Engineer: The target is a thioesterase superfamily protein from Pseudomonadota. Its site is a stretch of beta sheet with an exposed edge, bordered by a helix and loops.

Target sequence: MTKALTARRQDFRFLTQIQTRWSDNDMFGHINNVEYYRFFEMIVVEFLRGPCAMDLLNAQVVAFAAESLCRFRRPLSWPNPVSGGLKVESLGTSSVRYTIALFDDSSDEAAAEGHWVHVFVDRHNQRPTPIPALIRQVFQQHLG

Starting minibinder, 63 residues: SYKEKLRKIFDYALKLIKEYSEDGPKIVSMEVDPKNGFIFRVKTEDGEKYLFRYSDFIRYLLD

This is the structural model for those sequences.
Amino acid sequence: MTKALTARRQDFRFLTQIQTRWSDNDMFGHINNVEYYRFFEMIVVEFLRGPCAMDLLNAQVVAFAAESLCRFRRPLSWPNPVSGGLKVESLGTSSVRYTIALFDDSSDEAAAEGHWVHVFVDRHNQRPTPIPALIRQVFQQHLG
Amino acid sequence: SYKEKLRKIFDYALKLIKEYSEDGPKIVSMEVDPKNGFIFRVKTEDGEKYLFRYSDFIRYLLD
């Protein structure tokens, strides 16, 4: 049985910087765990806007968040730089599961890791629809 | 029933956590985030912490 090893920065083809704020810290000086969910969403949005070239505001096919899970391995703290890695873990006809990890400057091992699931739907009828072909090509290039 | 729905959410969260753990650790607490009702803060007996989001839309993927 294979268990996930701690994700490393080098495992991810897509890496992006996460802008944090003083208010992300809790009273103990660590970024509040709820903010890690926001970071995951930011990473996914940047991936869709950039590599996937998705027009998030006007697209006829939209991505709905169906599920996410984040495991906290060690604390992150503002103002230390935070980055996020994303890769495609599995790809269905209408769905995609991303592996996501968070890093700071102290290690190439993830401070937090987990996944995010999107289901693509037609904006008009809100039913699941095949992932658009150009986006699917980008997902395939990021399979890991 | 409400109790049955909570049990299913709990079991599904445990299934997902096992993907990140070697032994499928026992959940000792699960709390809904007071600021976001779709987010659950989960702690397991080995001290690990997870944040889990569940959407009714995920049922499409489970069928």

Analyst: The binder's third strand pairs with that edge, and its two helices lie against the sheet. Every structure and binding effect here, however plausible, is computed rather than measured.

Engineer: What does the replacement L51Q do?

Analyst: Binder L51, on the pairing strand, touches target Y37 and F72 and shares a backbone hydrogen bond with C70. The mutant is predicted to be strongly deleterious. No reliable pose emerges, leaving the cause unclear.

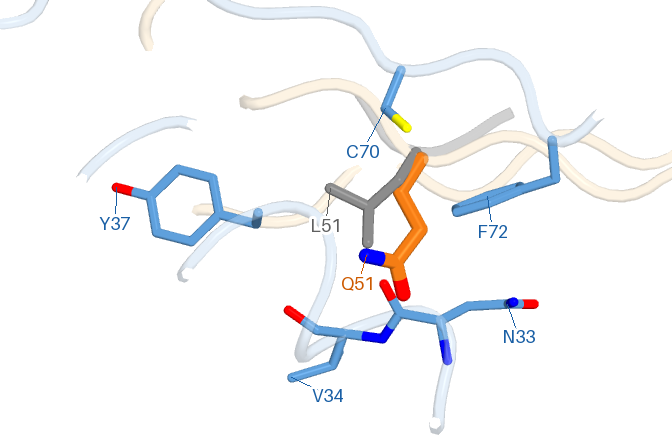
L51Q near target Y37, C70 and F72, with the old side chain gray, the new one orange and target residues blue. Dashes in these pictures mark polar contacts in a single prediction; a bond that most other predictions lack is treated as absent in the text.

Engineer: And Y20Q/K49L?

Analyst: Y20, in the binder's first helix, covers target L69, E113 and G114 and hydrogen-bonds to R71 and H115; strand residue K49 pairs with target F72. Predicted binding diminishes sharply, with no dependable pose. Losing the broad aromatic ring may matter, but either replacement could be responsible.

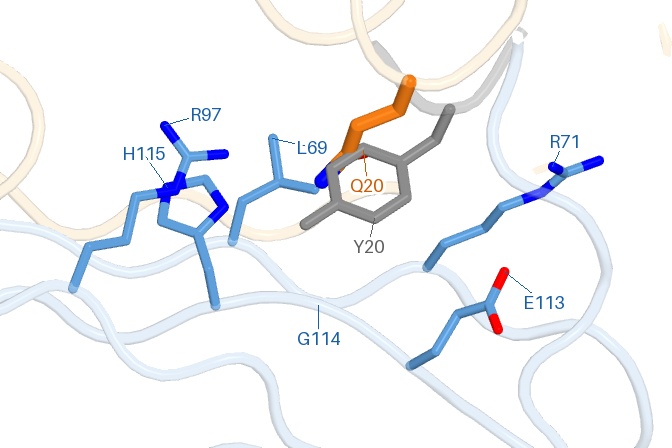
Y20Q near target L69, R71 and H115.

Engineer: What about Y50H/S55V?

Analyst: Strand residue Y50 rests on target L69 and R71, while S55, in the following loop, pairs with target A66. This is predicted to be highly deleterious. The pose is uncertain; a smaller ring or a branched loop residue might disturb the pairing.

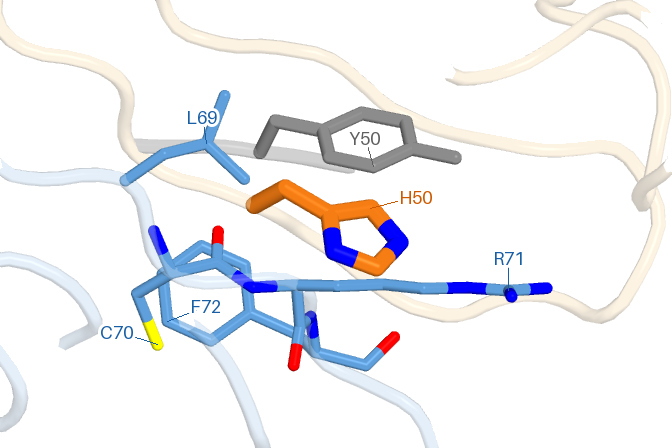
Y50H near target L69 and R71.

Engineer: How does Y12R fare?

Analyst: Y12, in the first helix, lies against target E67 and hydrogen-bonds to it. The replacement is predicted to diminish binding greatly, leaving no convincing pose. Arginine complements glutamate's charge, so tyrosine's shape probably matters more than charge here.

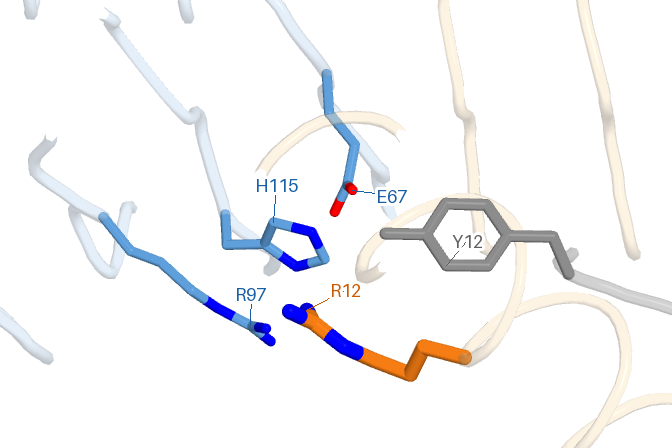
Y12R near target E67, R97 and H115.

Engineer: What happens with L51Q/F52V?

Analyst: L51 touches target Y37 and F72, and its strand neighbor F52 touches target L69. The pair is predicted to be beneficial and becomes the running best. Q51 keeps C70 and F72, and V52 keeps L69. Several contacts with target Y37 disappear, but binder Y20 gains packing against target K3 and R71, and binder E48 forms a salt bridge with target R73. Since L51Q alone fares badly, F52V makes the difference in this background, perhaps by letting the strand settle differently.

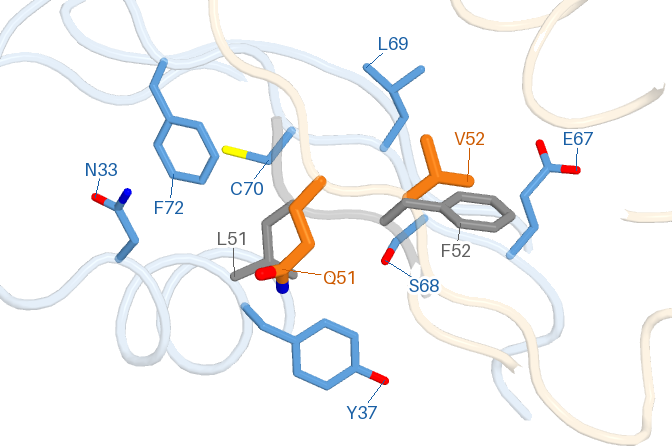
L51Q/F52V near target Y37, L69, C70 and F72.

Engineer: Building on that, what about I9V/F57Y?

Analyst: First-helix I9 has no lasting target contact; F57, in the second helix, nestles among target F64, A66, V121 and Q126. The mutant is predicted to be severely deleterious and has no trustworthy pose. The hydroxyl may suit that largely nonpolar patch poorly, or valine may loosen the binder's fold.

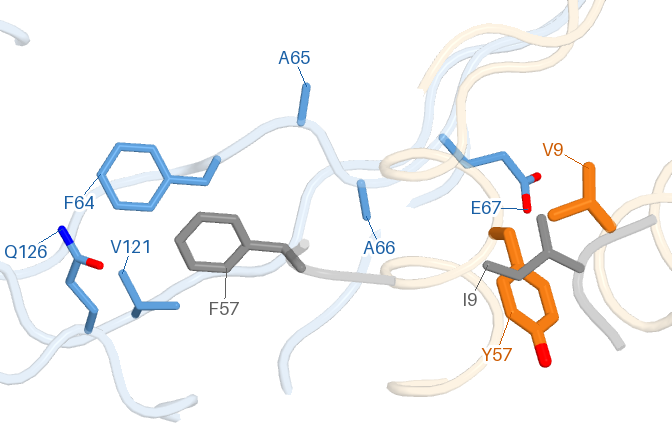
I9V/F57Y, with target F64, A66, V121 and Q126.

Engineer: And L16H?

Analyst: L16, in the first helix, leans on target E67 and H115. Histidine is predicted to diminish binding. It makes no persistent contact, and binder E19 loses its salt bridge to target R97, despite gains elsewhere. A polar ring probably seats this helix less well.

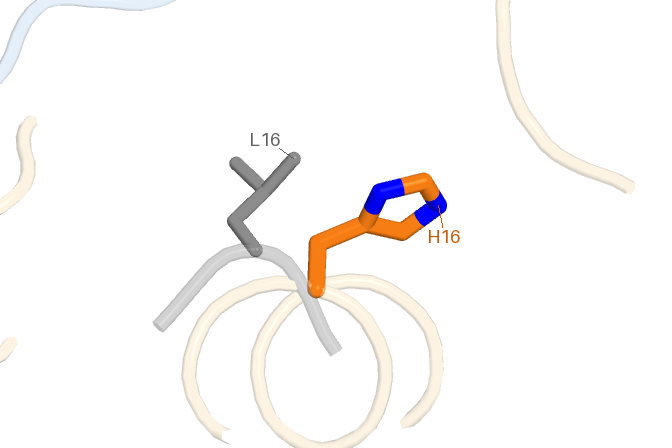
L16H, with no target residue close enough to draw.

Engineer: What does Y54N/F57I do?

Analyst: Y54, ending the pairing strand, touches target E67, while F57 occupies the patch around target F64. A large drop in binding is predicted, with no settled pose. Removing both rings may cost too much nonpolar surface, though their effects cannot be separated.

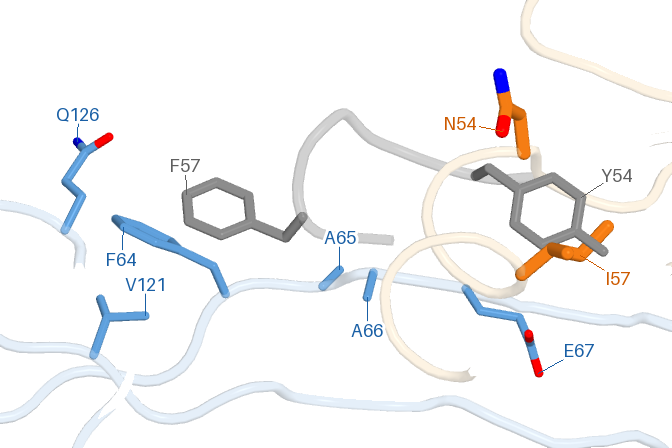
Y54N/F57I near target F64, E67 and V121.

Engineer: How about Y50R/Q51N?

Analyst: Y50 lies over target L69 and R71; Q51 meets target C70 and F72. These replacements are predicted to be strongly deleterious. The binder cannot be placed reliably. Arginine might repel target R71, and the shorter asparagine might support the strand poorly.

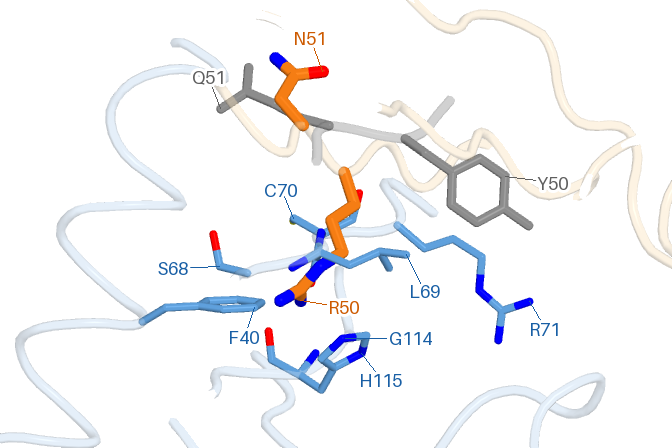
Y50R/Q51N near target L69, C70 and R71.

Engineer: And E19R/S55A?

Analyst: First-helix E19 forms salt bridges with target K3 and R97, although it sits near the like-charged E89. S55 hydrogen-bonds to the backbone of target A65 and A66. Predicted binding falls steeply, and no clear pose remains. Charge reversal beside R97 or loss of serine's hydroxyl could explain it.

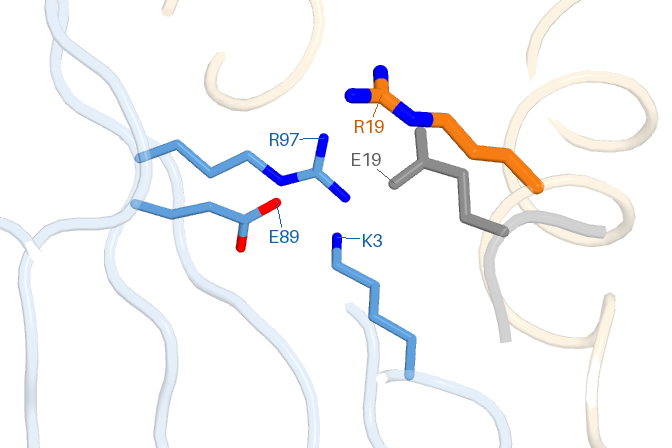
E19R near target K3, E89 and R97.

Engineer: What comes of Y12A?

Analyst: Y12 still hydrogen-bonds to target E67. Alanine is predicted to be highly deleterious, without a credible pose. Together with Y12R, this suggests that the position needs tyrosine's ring, its hydroxyl or both.

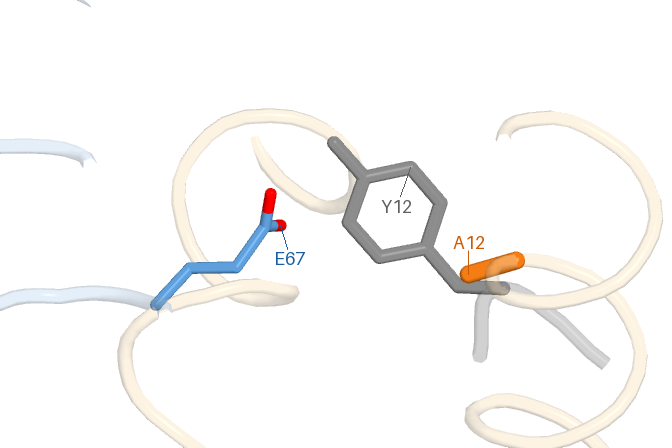
Y12A near target E67.

Engineer: What about F57L/Y60T?

Analyst: F57 contacts target F64, A66, V121 and Q126; its helix neighbor Y60 touches target P128 and hydrogen-bonds to the Q126 backbone. The mutant is predicted to diminish binding. L57 reaches only target F64 and V119, and T60 has no stable contact. The smaller side chains probably cover this surface less fully.

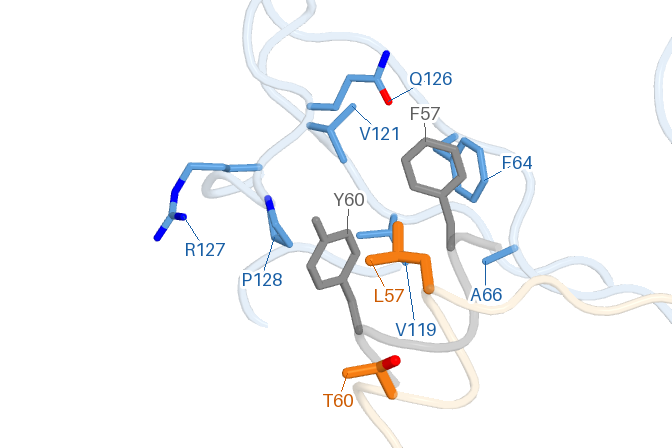
F57L/Y60T near target F64, V119, Q126 and P128.

Engineer: And I58V?

Analyst: I58, in the second helix, only grazes target A66 and E67. The replacement is predicted to be neutral and is not kept. Valine still brushes A66, and contacts elsewhere are traded, so the missing methyl group seems to contribute little.

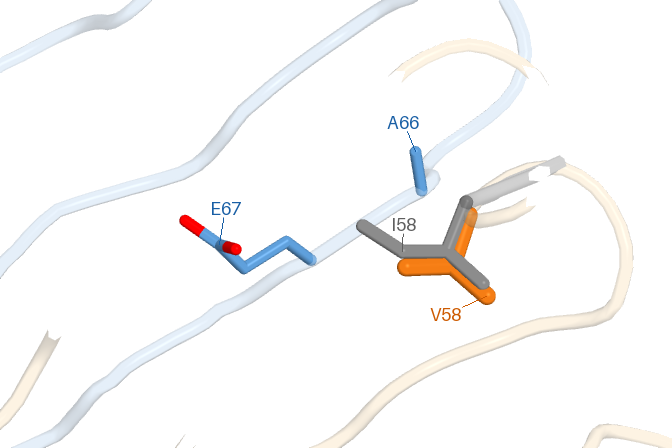
I58V near target A66 and E67.

Engineer: How does F57V/L61Y fare?

Analyst: F57 sits against target F64 and its neighbors, while second-helix L61 touches target V117 and V119. Binding is predicted to diminish greatly, and the pose is unresolved. Valine may underfill one spot, or tyrosine may crowd the other.

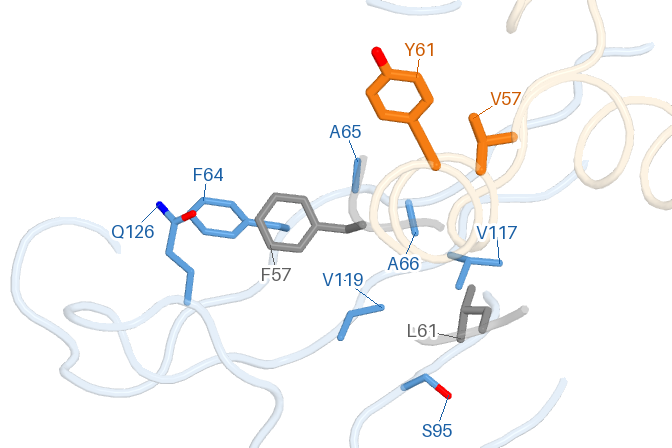
F57V/L61Y near target F64, V117 and V119.

Engineer: What does Y54L do?

Analyst: Y54 rests against target E67. Leucine is predicted to boost binding, making this mutant the running best. L54 keeps that contact and binder I58 now packs there too, although binder Y60 loses its bond to target Q126. A more compact nonpolar residue may let the second helix settle closer to E67.

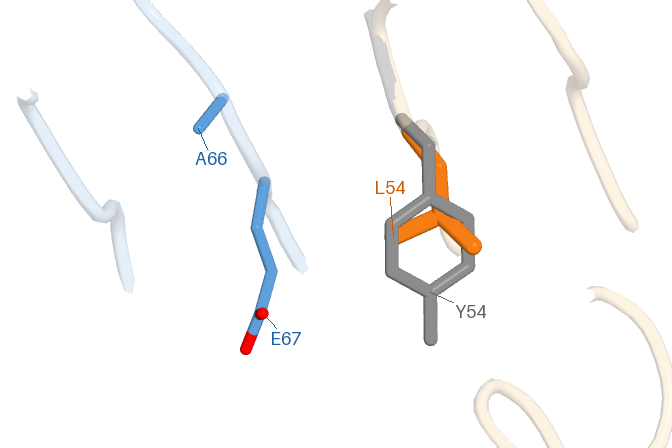
Y54L near target A66 and E67.

Engineer: And R53H?

Analyst: Strand residue R53 touches target Y37 and pairs with S68. The predicted effect is neutral, so arginine stays. Histidine preserves both contacts, suggesting that a full positive charge is unnecessary.

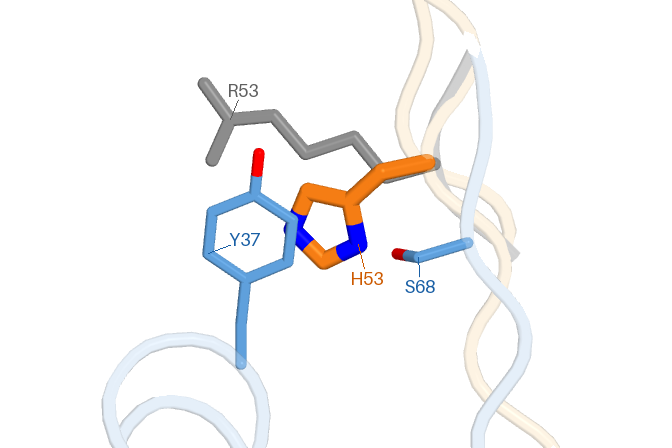
R53H near target Y37 and S68.

Engineer: What about E19D/S55F?

Analyst: E19 forms a salt bridge with target R97, and S55 bonds to target A65 and A66. The combination is predicted to be strongly deleterious. D19 loses steady contact, probably because it is too short. F55 keeps the A66 backbone bond and touches target A65, E67 and W116, but loses the A65 hydrogen bond. Binder F57 and L61 also shed contacts, hinting at crowding, though neither replacement is isolated.

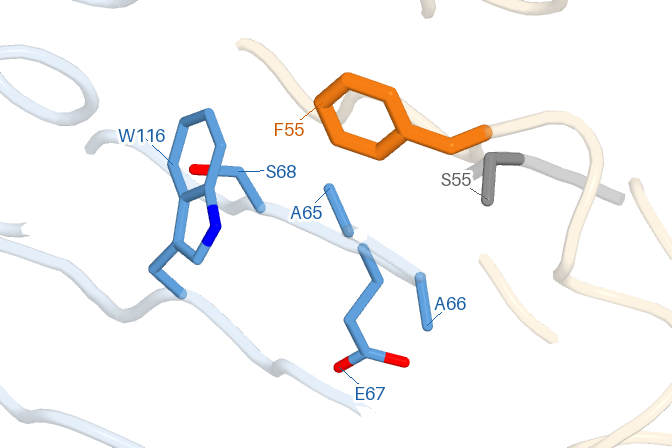
S55F near target A65, A66, E67 and W116.

Engineer: And K3E/I17V?

Analyst: Both lie in the binder's first helix, where K3 makes no sustained target contact and I17 just skims target L69. The mutant is predicted to be beneficial and becomes the running best. E3 and V17 behave much like their predecessors, while binder Y20 and K49 lose packing against target R71 and F72, respectively. The contacts do not explain the gain.

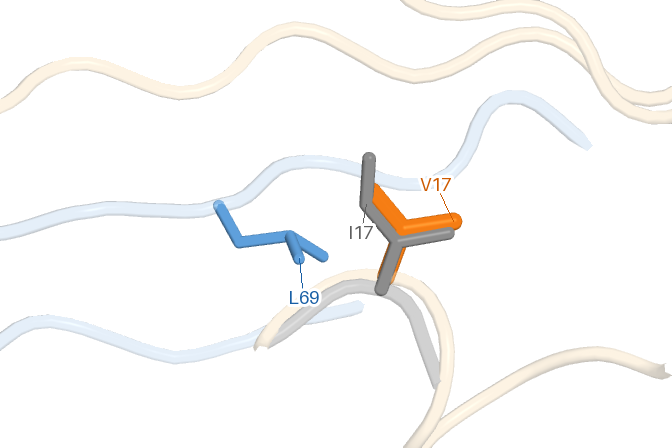
I17V near target L69.

Engineer: Which design is best overall?

Analyst: The one carrying K3E/I17V/L51Q/F52V/Y54L, which is predicted to bind far better than the start and has a confidently modelled interface.

Its sequence: SYEEKLRKIFDYALKLVKEYSEDGPKIVSMEVDPKNGFIFRVKTEDGEKYQVRLSDFIRYLLD

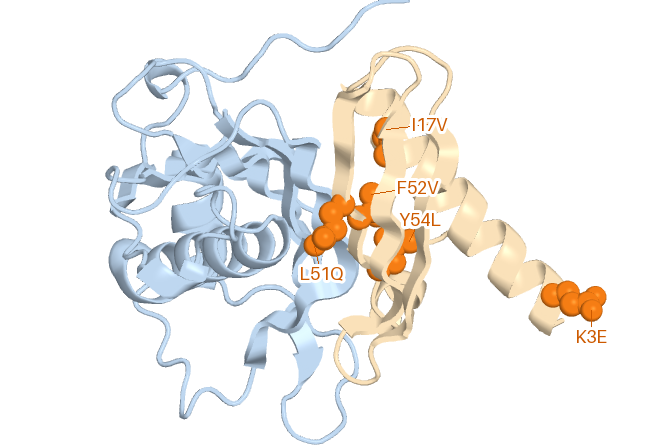
The final complex, with the target pale blue, the binder pale orange and side chains that differ from the start as orange spheres.

Engineer: What does this target want from a binder?

Analyst: The predictions favor backbone pairing from binder positions 49, 51, 53 and 55 to target F72, C70, S68 and A66. Along that strand they favor compact nonpolar residues at 52 and 54, with Q51 beneficial only alongside V52. Binder positions 53 and 58 tolerate histidine and valine, respectively.

Single replacements support keeping binder Y12 and L16 against target E67, and avoiding arginine or alanine at 12 and histidine at 16. Paired replacements suggest, less firmly, tyrosines at 20 and 50 around target L69, a glutamate at 19 that reaches target R97, and a small hydrogen-bonding serine at 55. They also favor binder F57, Y60 and L61 over the nonpolar surface around target F64, V119 and P128, and argue against shrinking those aromatics, shortening or reversing the charged side chain at 19, or adding bulk at 55.